Designing a minibinder against a Pseudoclavibacter S-layer homology protein

The starting design was a 79-residue minibinder that lay against its target, an S-layer homology domain-containing protein from Pseudoclavibacter, mainly through its first and third helices and its C-terminal tail. All structures and binding outcomes described here were computed, not measured.

Target sequence: MLRQVTFADVPEDHPQHDAIVWLSRKGITTGWAMPGGTREFRPDNQLSREAIAAFLQRLAQKGYGRIPIQADESAISFSDVPAEAPFESAIRWAAARLPSALNVSSRFRPQAPLTRQEFRAILHAFGGQRGDAVARALFHDDEPHVTRAEMAEAFYRYAGSPPIRSI

Starting design: SQREKDVKELNKRAKERIKDSKERAKKEKIEISKKDIEKFLKEYKKIVKDYKKGKISLKELKELFKKLVKKFFFKYFNF

Predicted complex (target, then binder):
């Protein structure tokens, strides 16, 4: 968490460099450990629905968002998310707190790519008017999916674009 | 017996967890350690043995199974 993480696929001049580094320093993302000791963030990969559930929980644990601390998770059931699934707890947490965005079907589709429309709904439910403002600033086209870099930029702006570069 | 049926069902879920974890890792071009799979199976067999002997309930077995899956596989899926 306190360690500076460098991603081999995110050079300093990458357009979302600061957002990605911020997300990592906050402990929201770790990326993938690669042979030889490097890490990759994979900024152009599509963001999965289970990944956003995990990120939302981690962001909330860091004090971001306008969502309830307590919610009735016992009512959450998805036919395709068994109890031992790798992100079941985060999925249950997120669906209970953002039901309009994440509890809209009996199936969660955890490995499916997250659509741009779904991500806008998540930004609204998670951040209210501030989330809406971020979505309007970032998403001007009808691209069907959101990339990991776009997700990082969205939450970085939501947080007020905190400085990450210094000395 | 009911215990034997419960174990057969959980064995299926354990196999599915290994298969799903390998498939997820392959998508991300990483490989799950063979050693992690072997350790998972070794510890899984221990908790199944305890259940068969009546030392733990089915509910406890399921909770321990979830913890084992998390212990050995979730480190590959941090994004």

On the binder's first helix, Arg13 formed a salt bridge with target Glu84, and Arg24 formed one with target Glu50. Binder Glu28 and Ile30 lay against target Trp32. The third helix and tail covered the target loop from Ala83 to Phe87, and the binder's last residue, Phe79, nestled among target Trp32, Ala51, Phe55 and Phe87. Every mutation below is in the binder, and each mutant was compared with its parent, the best design up to that point.

1. Ile30 to Tyr, Val69 to Glu and Phe79 to Glu together left predicted binding about unchanged, and the parent was kept. Tyr30 still rested on target Trp32, while Glu69 made no lasting contact. Glu79 lost target Ala51 and Phe87 but kept backbone hydrogen bonds to target Gly31 and Arg148. Such bonds need no particular side chain, which may have cushioned the loss of the ring.

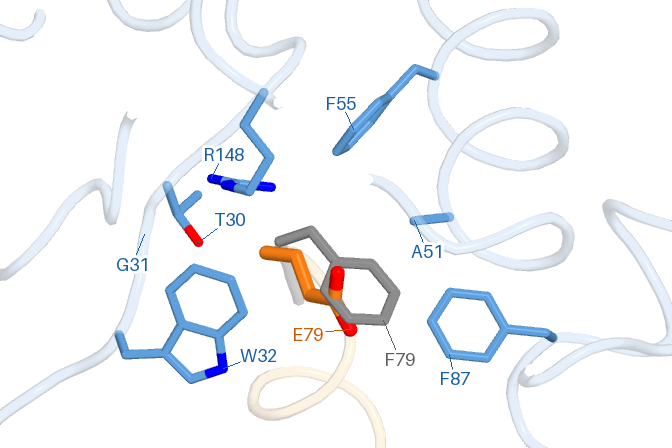
Phe79 to Glu near target Trp32, Phe55 and Phe87, with the old side chain gray, the new one orange and target residues blue. In every panel, a dashed line is a polar contact in that particular model; the text follows the consensus of the predictions, so the two can differ.

2. With Arg17 to His, Arg24 to Glu and Tyr76 to Phe, computed binding fell sharply, and the mutant could not be placed reliably on the target. Arg17 had touched target Glu84, and Tyr76 had no regular partner. Reversing the charge that faced target Glu50 makes position 24 the likeliest cause, though this mutant did not isolate it.

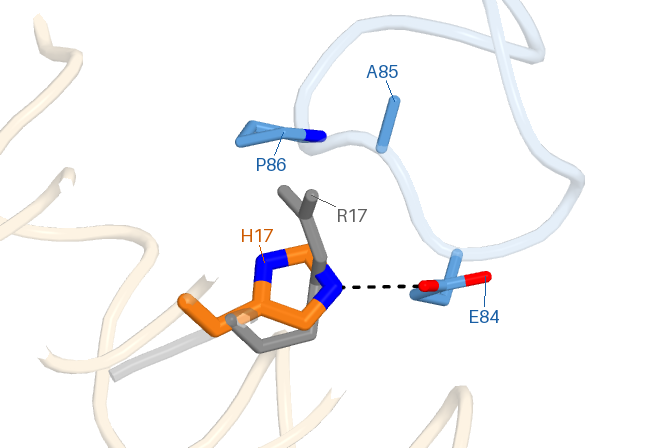
Arg17 to His, with target Glu84, Ala85 and Pro86.

3. Lys53 to Glu, Asn78 to Thr and Phe79 to Tyr gave a predicted gain, and this mutant became the parent. Position 53 stayed out of the interface. Where Asn78 had only grazed the target, Thr78 hydrogen-bonded to target Thr30 and, through its backbone, to Arg58. Tyr79 kept the ring's nonpolar contacts and added a hydrogen bond to target Glu50. Either tail mutation could have contributed.

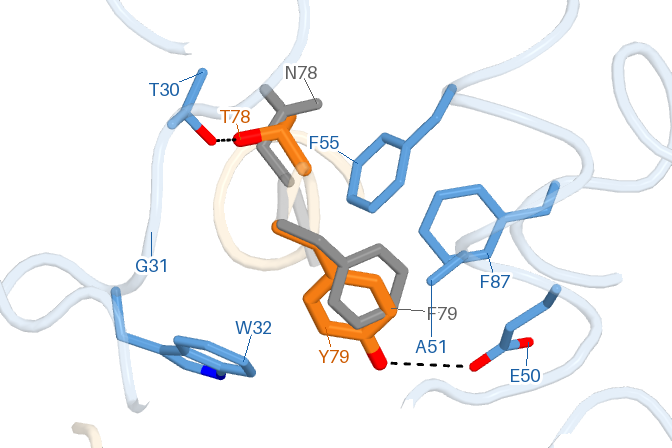
Phe79 to Tyr and Asn78 to Thr, with target Thr30, Trp32, Glu50 and Phe55.

4. Arg24 to Leu alone made the modelled interaction much weaker. The arginine had paired with target Glu50 and lain along target Pro86 and Gln111, whereas leucine held none of them. The site appears to need the reach and positive charge of arginine.

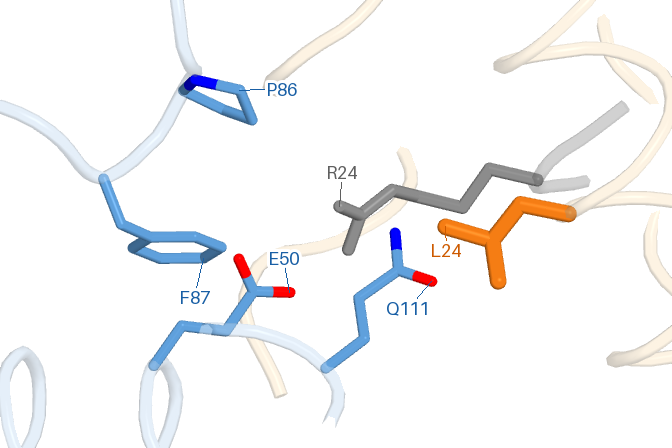
Arg24 to Leu, with target Glu50, Pro86 and Gln111.

5. Ile30 to Met made no real difference to predicted binding, so the parent stood. Methionine only brushed target Trp32, where isoleucine had sat firmly, suggesting that this contact contributed little.

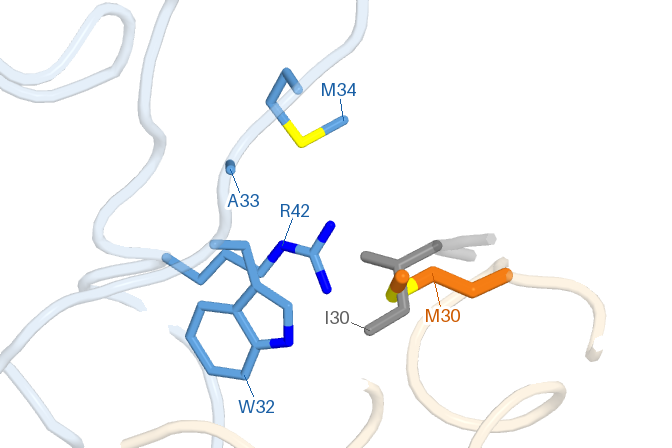
Ile30 to Met, with target Trp32 and Met34.

6. Returning Tyr79 to Phe sent computed binding down. The ring kept the same nonpolar neighbours, but the hydrogen bond to target Glu50 disappeared. This mutant isolated the hydroxyl group, and suggests that a polar tip on the ring suited a pocket with a charged rim.

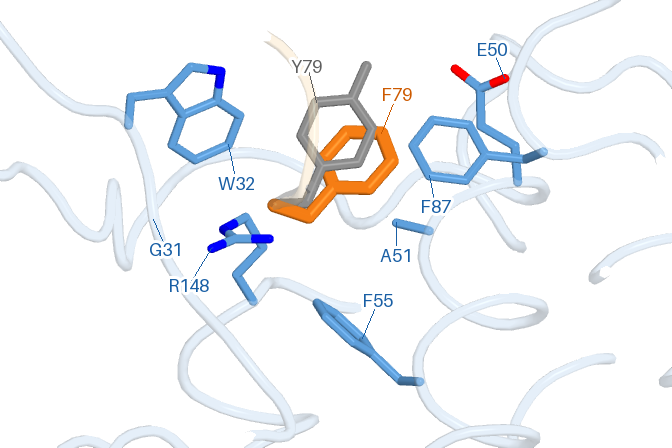
Tyr79 to Phe, with target Trp32, Glu50, Phe55 and Phe87.

7. After Arg17 to Asn, predicted binding was essentially unchanged, and the mutation was not retained. Both side chains only skimmed target Glu84, so there was probably little to lose.

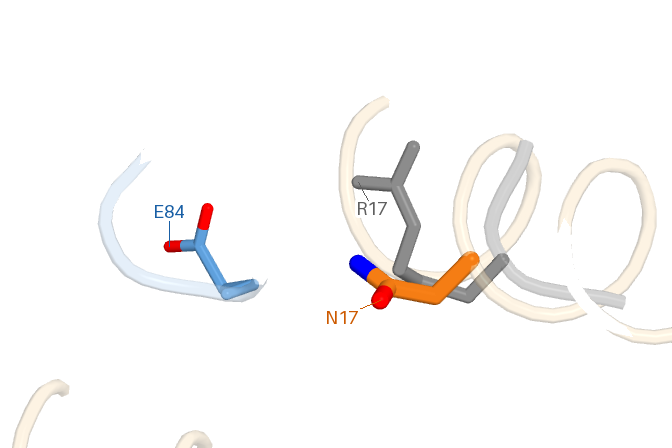
Arg17 to Asn, with target Glu84.

8. Arg24 to Trp, Glu28 to Phe and Tyr79 to Val brought a large predicted loss, with no dependable binding arrangement. These nonpolar replacements removed the side chains that had bonded to target Glu50 and Trp32. Losing Arg24 had been costly by itself, so the effect of the other mutations could not be judged.

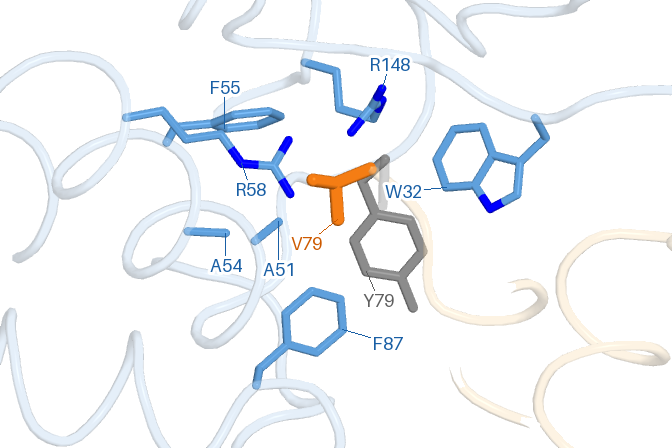
Tyr79 to Val, with target Trp32, Phe55 and Phe87.

9. Predicted binding was reduced by the combination of Arg24 to Gln, Phe74 to Leu and Tyr79 to Arg. Gln24 gave up the salt bridge and scarcely reached target Gln111, and Leu74 lost the ring's hold on target Glu84, Ala85 and Pro86. Arg79 made its own salt bridge with target Glu50, which may explain why the loss was milder than with Leu24.

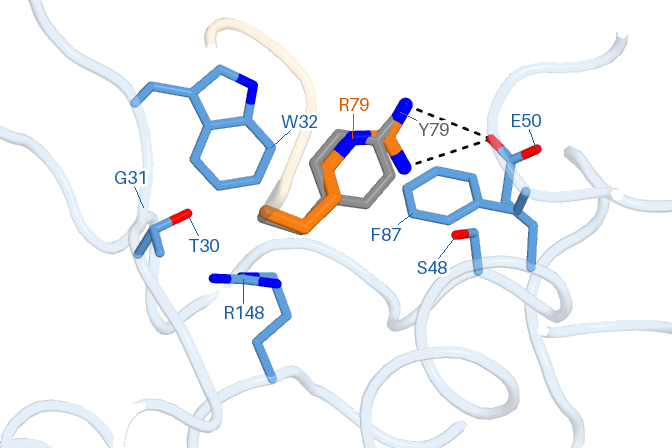
Tyr79 to Arg, with target Trp32, Glu50 and Phe87.

10. Ile30 to Leu was expected neither to help nor to hurt, and the parent remained. The side chain traded target Trp32 for nearby Met34, apparently an even exchange of nonpolar contacts.

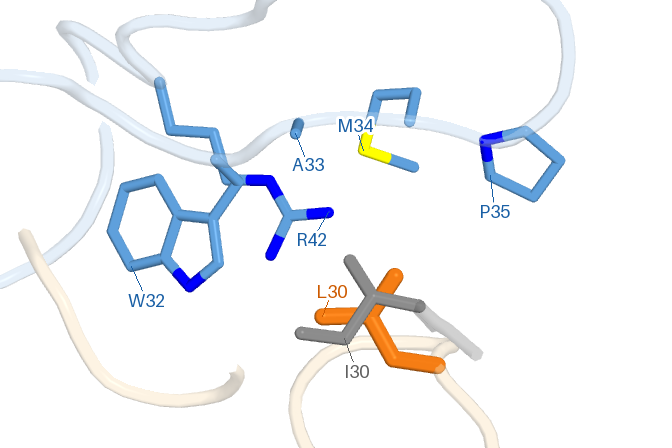
Ile30 to Leu, with target Trp32 and Met34.

11. Tyr79 to Arg on its own weakened the modelled interaction. Only backbone hydrogen bonds, to target Thr29 and Gly31, remained at this position. The contacts with target Trp32, Phe55 and Phe87 were gone, and this time no salt bridge formed, perhaps because binder Arg24 already occupied target Glu50. A flexible, charged chain seemed a poor substitute for the ring.

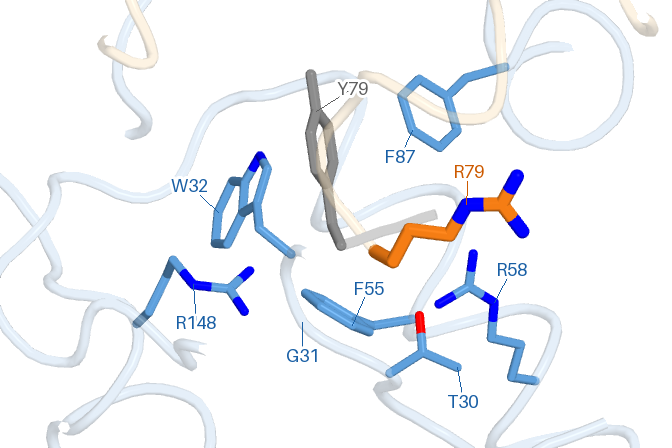
Tyr79 to Arg, with target Gly31, Trp32, Phe55 and Phe87.

12. Combining Glu28 to Ile, Ile30 to Tyr and Tyr79 to Arg produced a predicted loss. The binder shifted on the target. Ile28 leaned on target Trp32 without the former hydrogen bond, and Tyr30 reached target Met34 and the backbone of Ala33. Arg79 again left the aromatic pocket, bonding only to target Thr30, and the new contacts evidently did not make up for that.

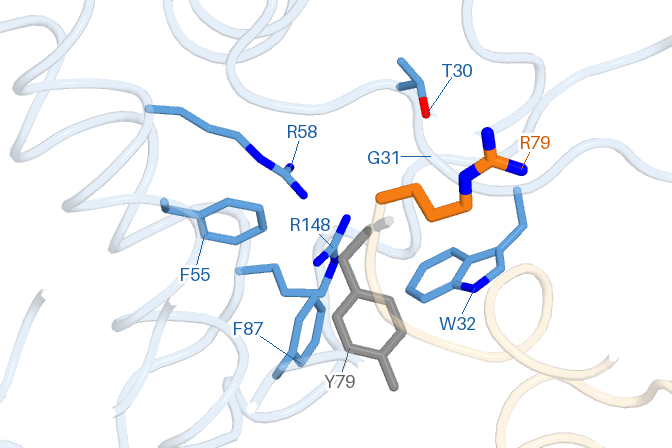
Tyr79 to Arg, with target Thr30, Trp32, Phe55 and Phe87.

13. Computed binding went down with Arg13 to Asn, Ile30 to Tyr and Thr78 to Asp. Asn13 could not keep the salt bridge to target Glu84, while Tyr30 added a hydrogen bond to the backbone of target Ala33. Asp78 exchanged target Thr30 and Arg58 for Trp32 and a salt bridge with Arg148, and binder Tyr79 lost its hydrogen bond to target Glu50. The lost salt bridge and the rearranged tail were both plausible causes.

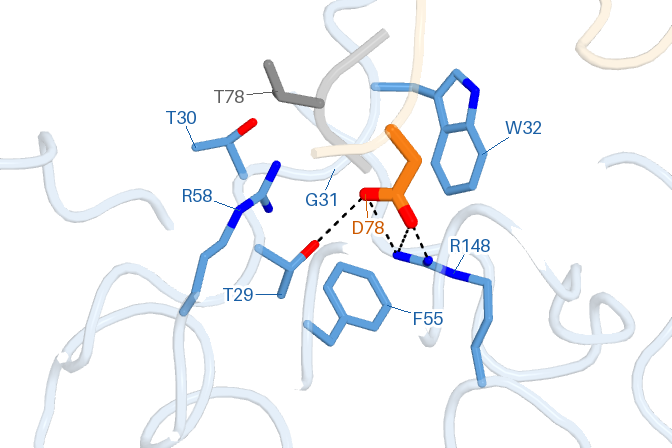
Thr78 to Asp, with target Thr30, Trp32, Arg58 and Arg148.

14. Glu28 to Asp improved predicted binding and was carried into the new parent. Aspartate kept the hydrogen bond to target Trp32 and the backbone bond to target Arg42, and also settled against the tryptophan. The shorter side chain probably offered the same chemistry with a closer fit and less flexibility.

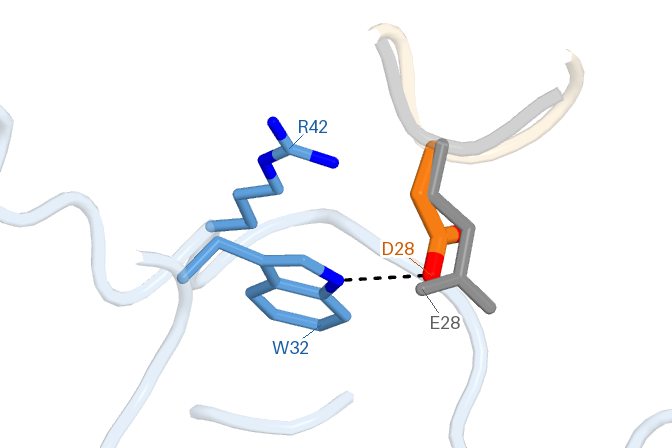
Glu28 to Asp, with target Trp32 and Arg42.

15. With Glu31 to Pro, Glu60 to Gln and Phe77 to Ile, the modelled interaction grew stronger, and all three were carried forward. Ile77 touched target Pro86 and Phe87, where the parent's phenylalanine had met only Phe87. Elsewhere, binder Asp28 gained a salt bridge with target Arg42, and binder Asp20 a hydrogen bond to target Gln111. Positions 31 and 60 made no lasting contact, although proline may have stiffened its loop. No mutation could be credited individually.

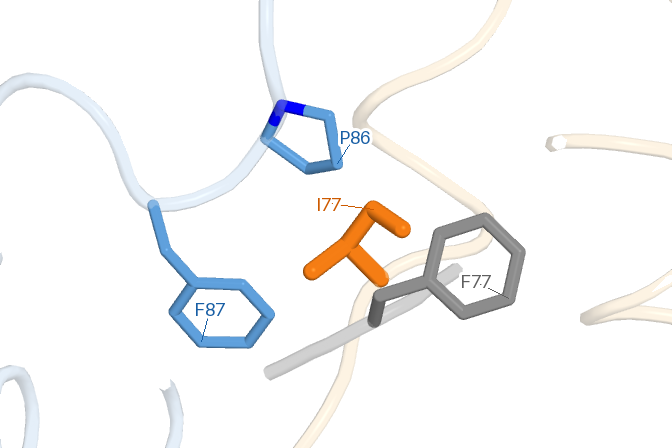
Phe77 to Ile, with target Pro86 and Phe87.

16. Ala25 to Leu left computed binding about level, and was not adopted. Neither side chain engaged the target, and the contacts gained and lost around binder positions 30, 31 and 79 seemed to balance.

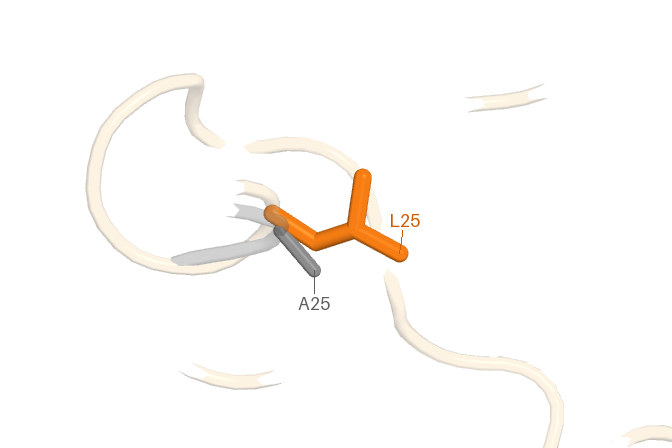
Ala25 to Leu, with no target residue near enough to be drawn.

The best design was mutant 15, whose predicted binding was far better than that of the start and whose interface was modelled with confidence. It carried Asp28, Pro31, Glu53, Gln60, Ile77, Thr78 and Tyr79.

Final design: SQREKDVKELNKRAKERIKDSKERAKKDKIPISKKDIEKFLKEYKKIVKDYKEGKISLKQLKELFKKLVKKFFFKYITY

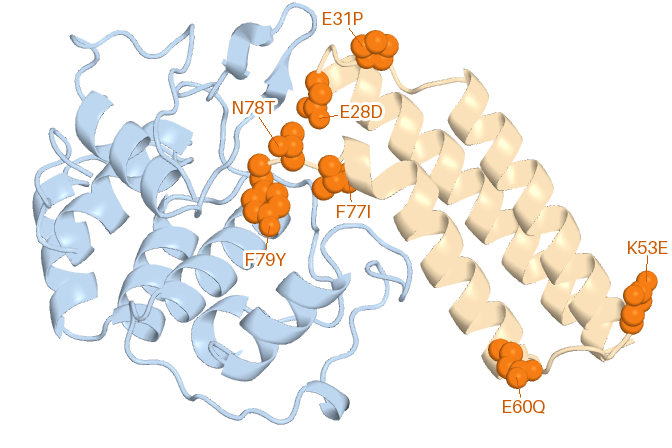
The whole final complex, with the target pale blue, the binder pale orange and side chains that differ from the start as orange spheres.

For this target, the predictions favor arginine at binder position 24, facing target Glu50, and a short acid at 28, beside target Trp32 and Arg42. At 79 they favor tyrosine, with its ring against target Phe55 and Phe87 and its backbone bonded around Gly31. Its hydrogen-bond partner varied, being target Arg58 in the final model rather than Glu50. With less certainty, since they changed only alongside other mutations, they favor binder Arg13 opposite target Glu84, Phe74 and Ile77 over the target loop around Pro86, and Thr78 in the tail. Binder positions 17, 25 and 30 tolerated the single substitutions tried. The changes to avoid, on these predictions, are removing the positive charge at 24 and replacing the tyrosine at 79 with phenylalanine or arginine.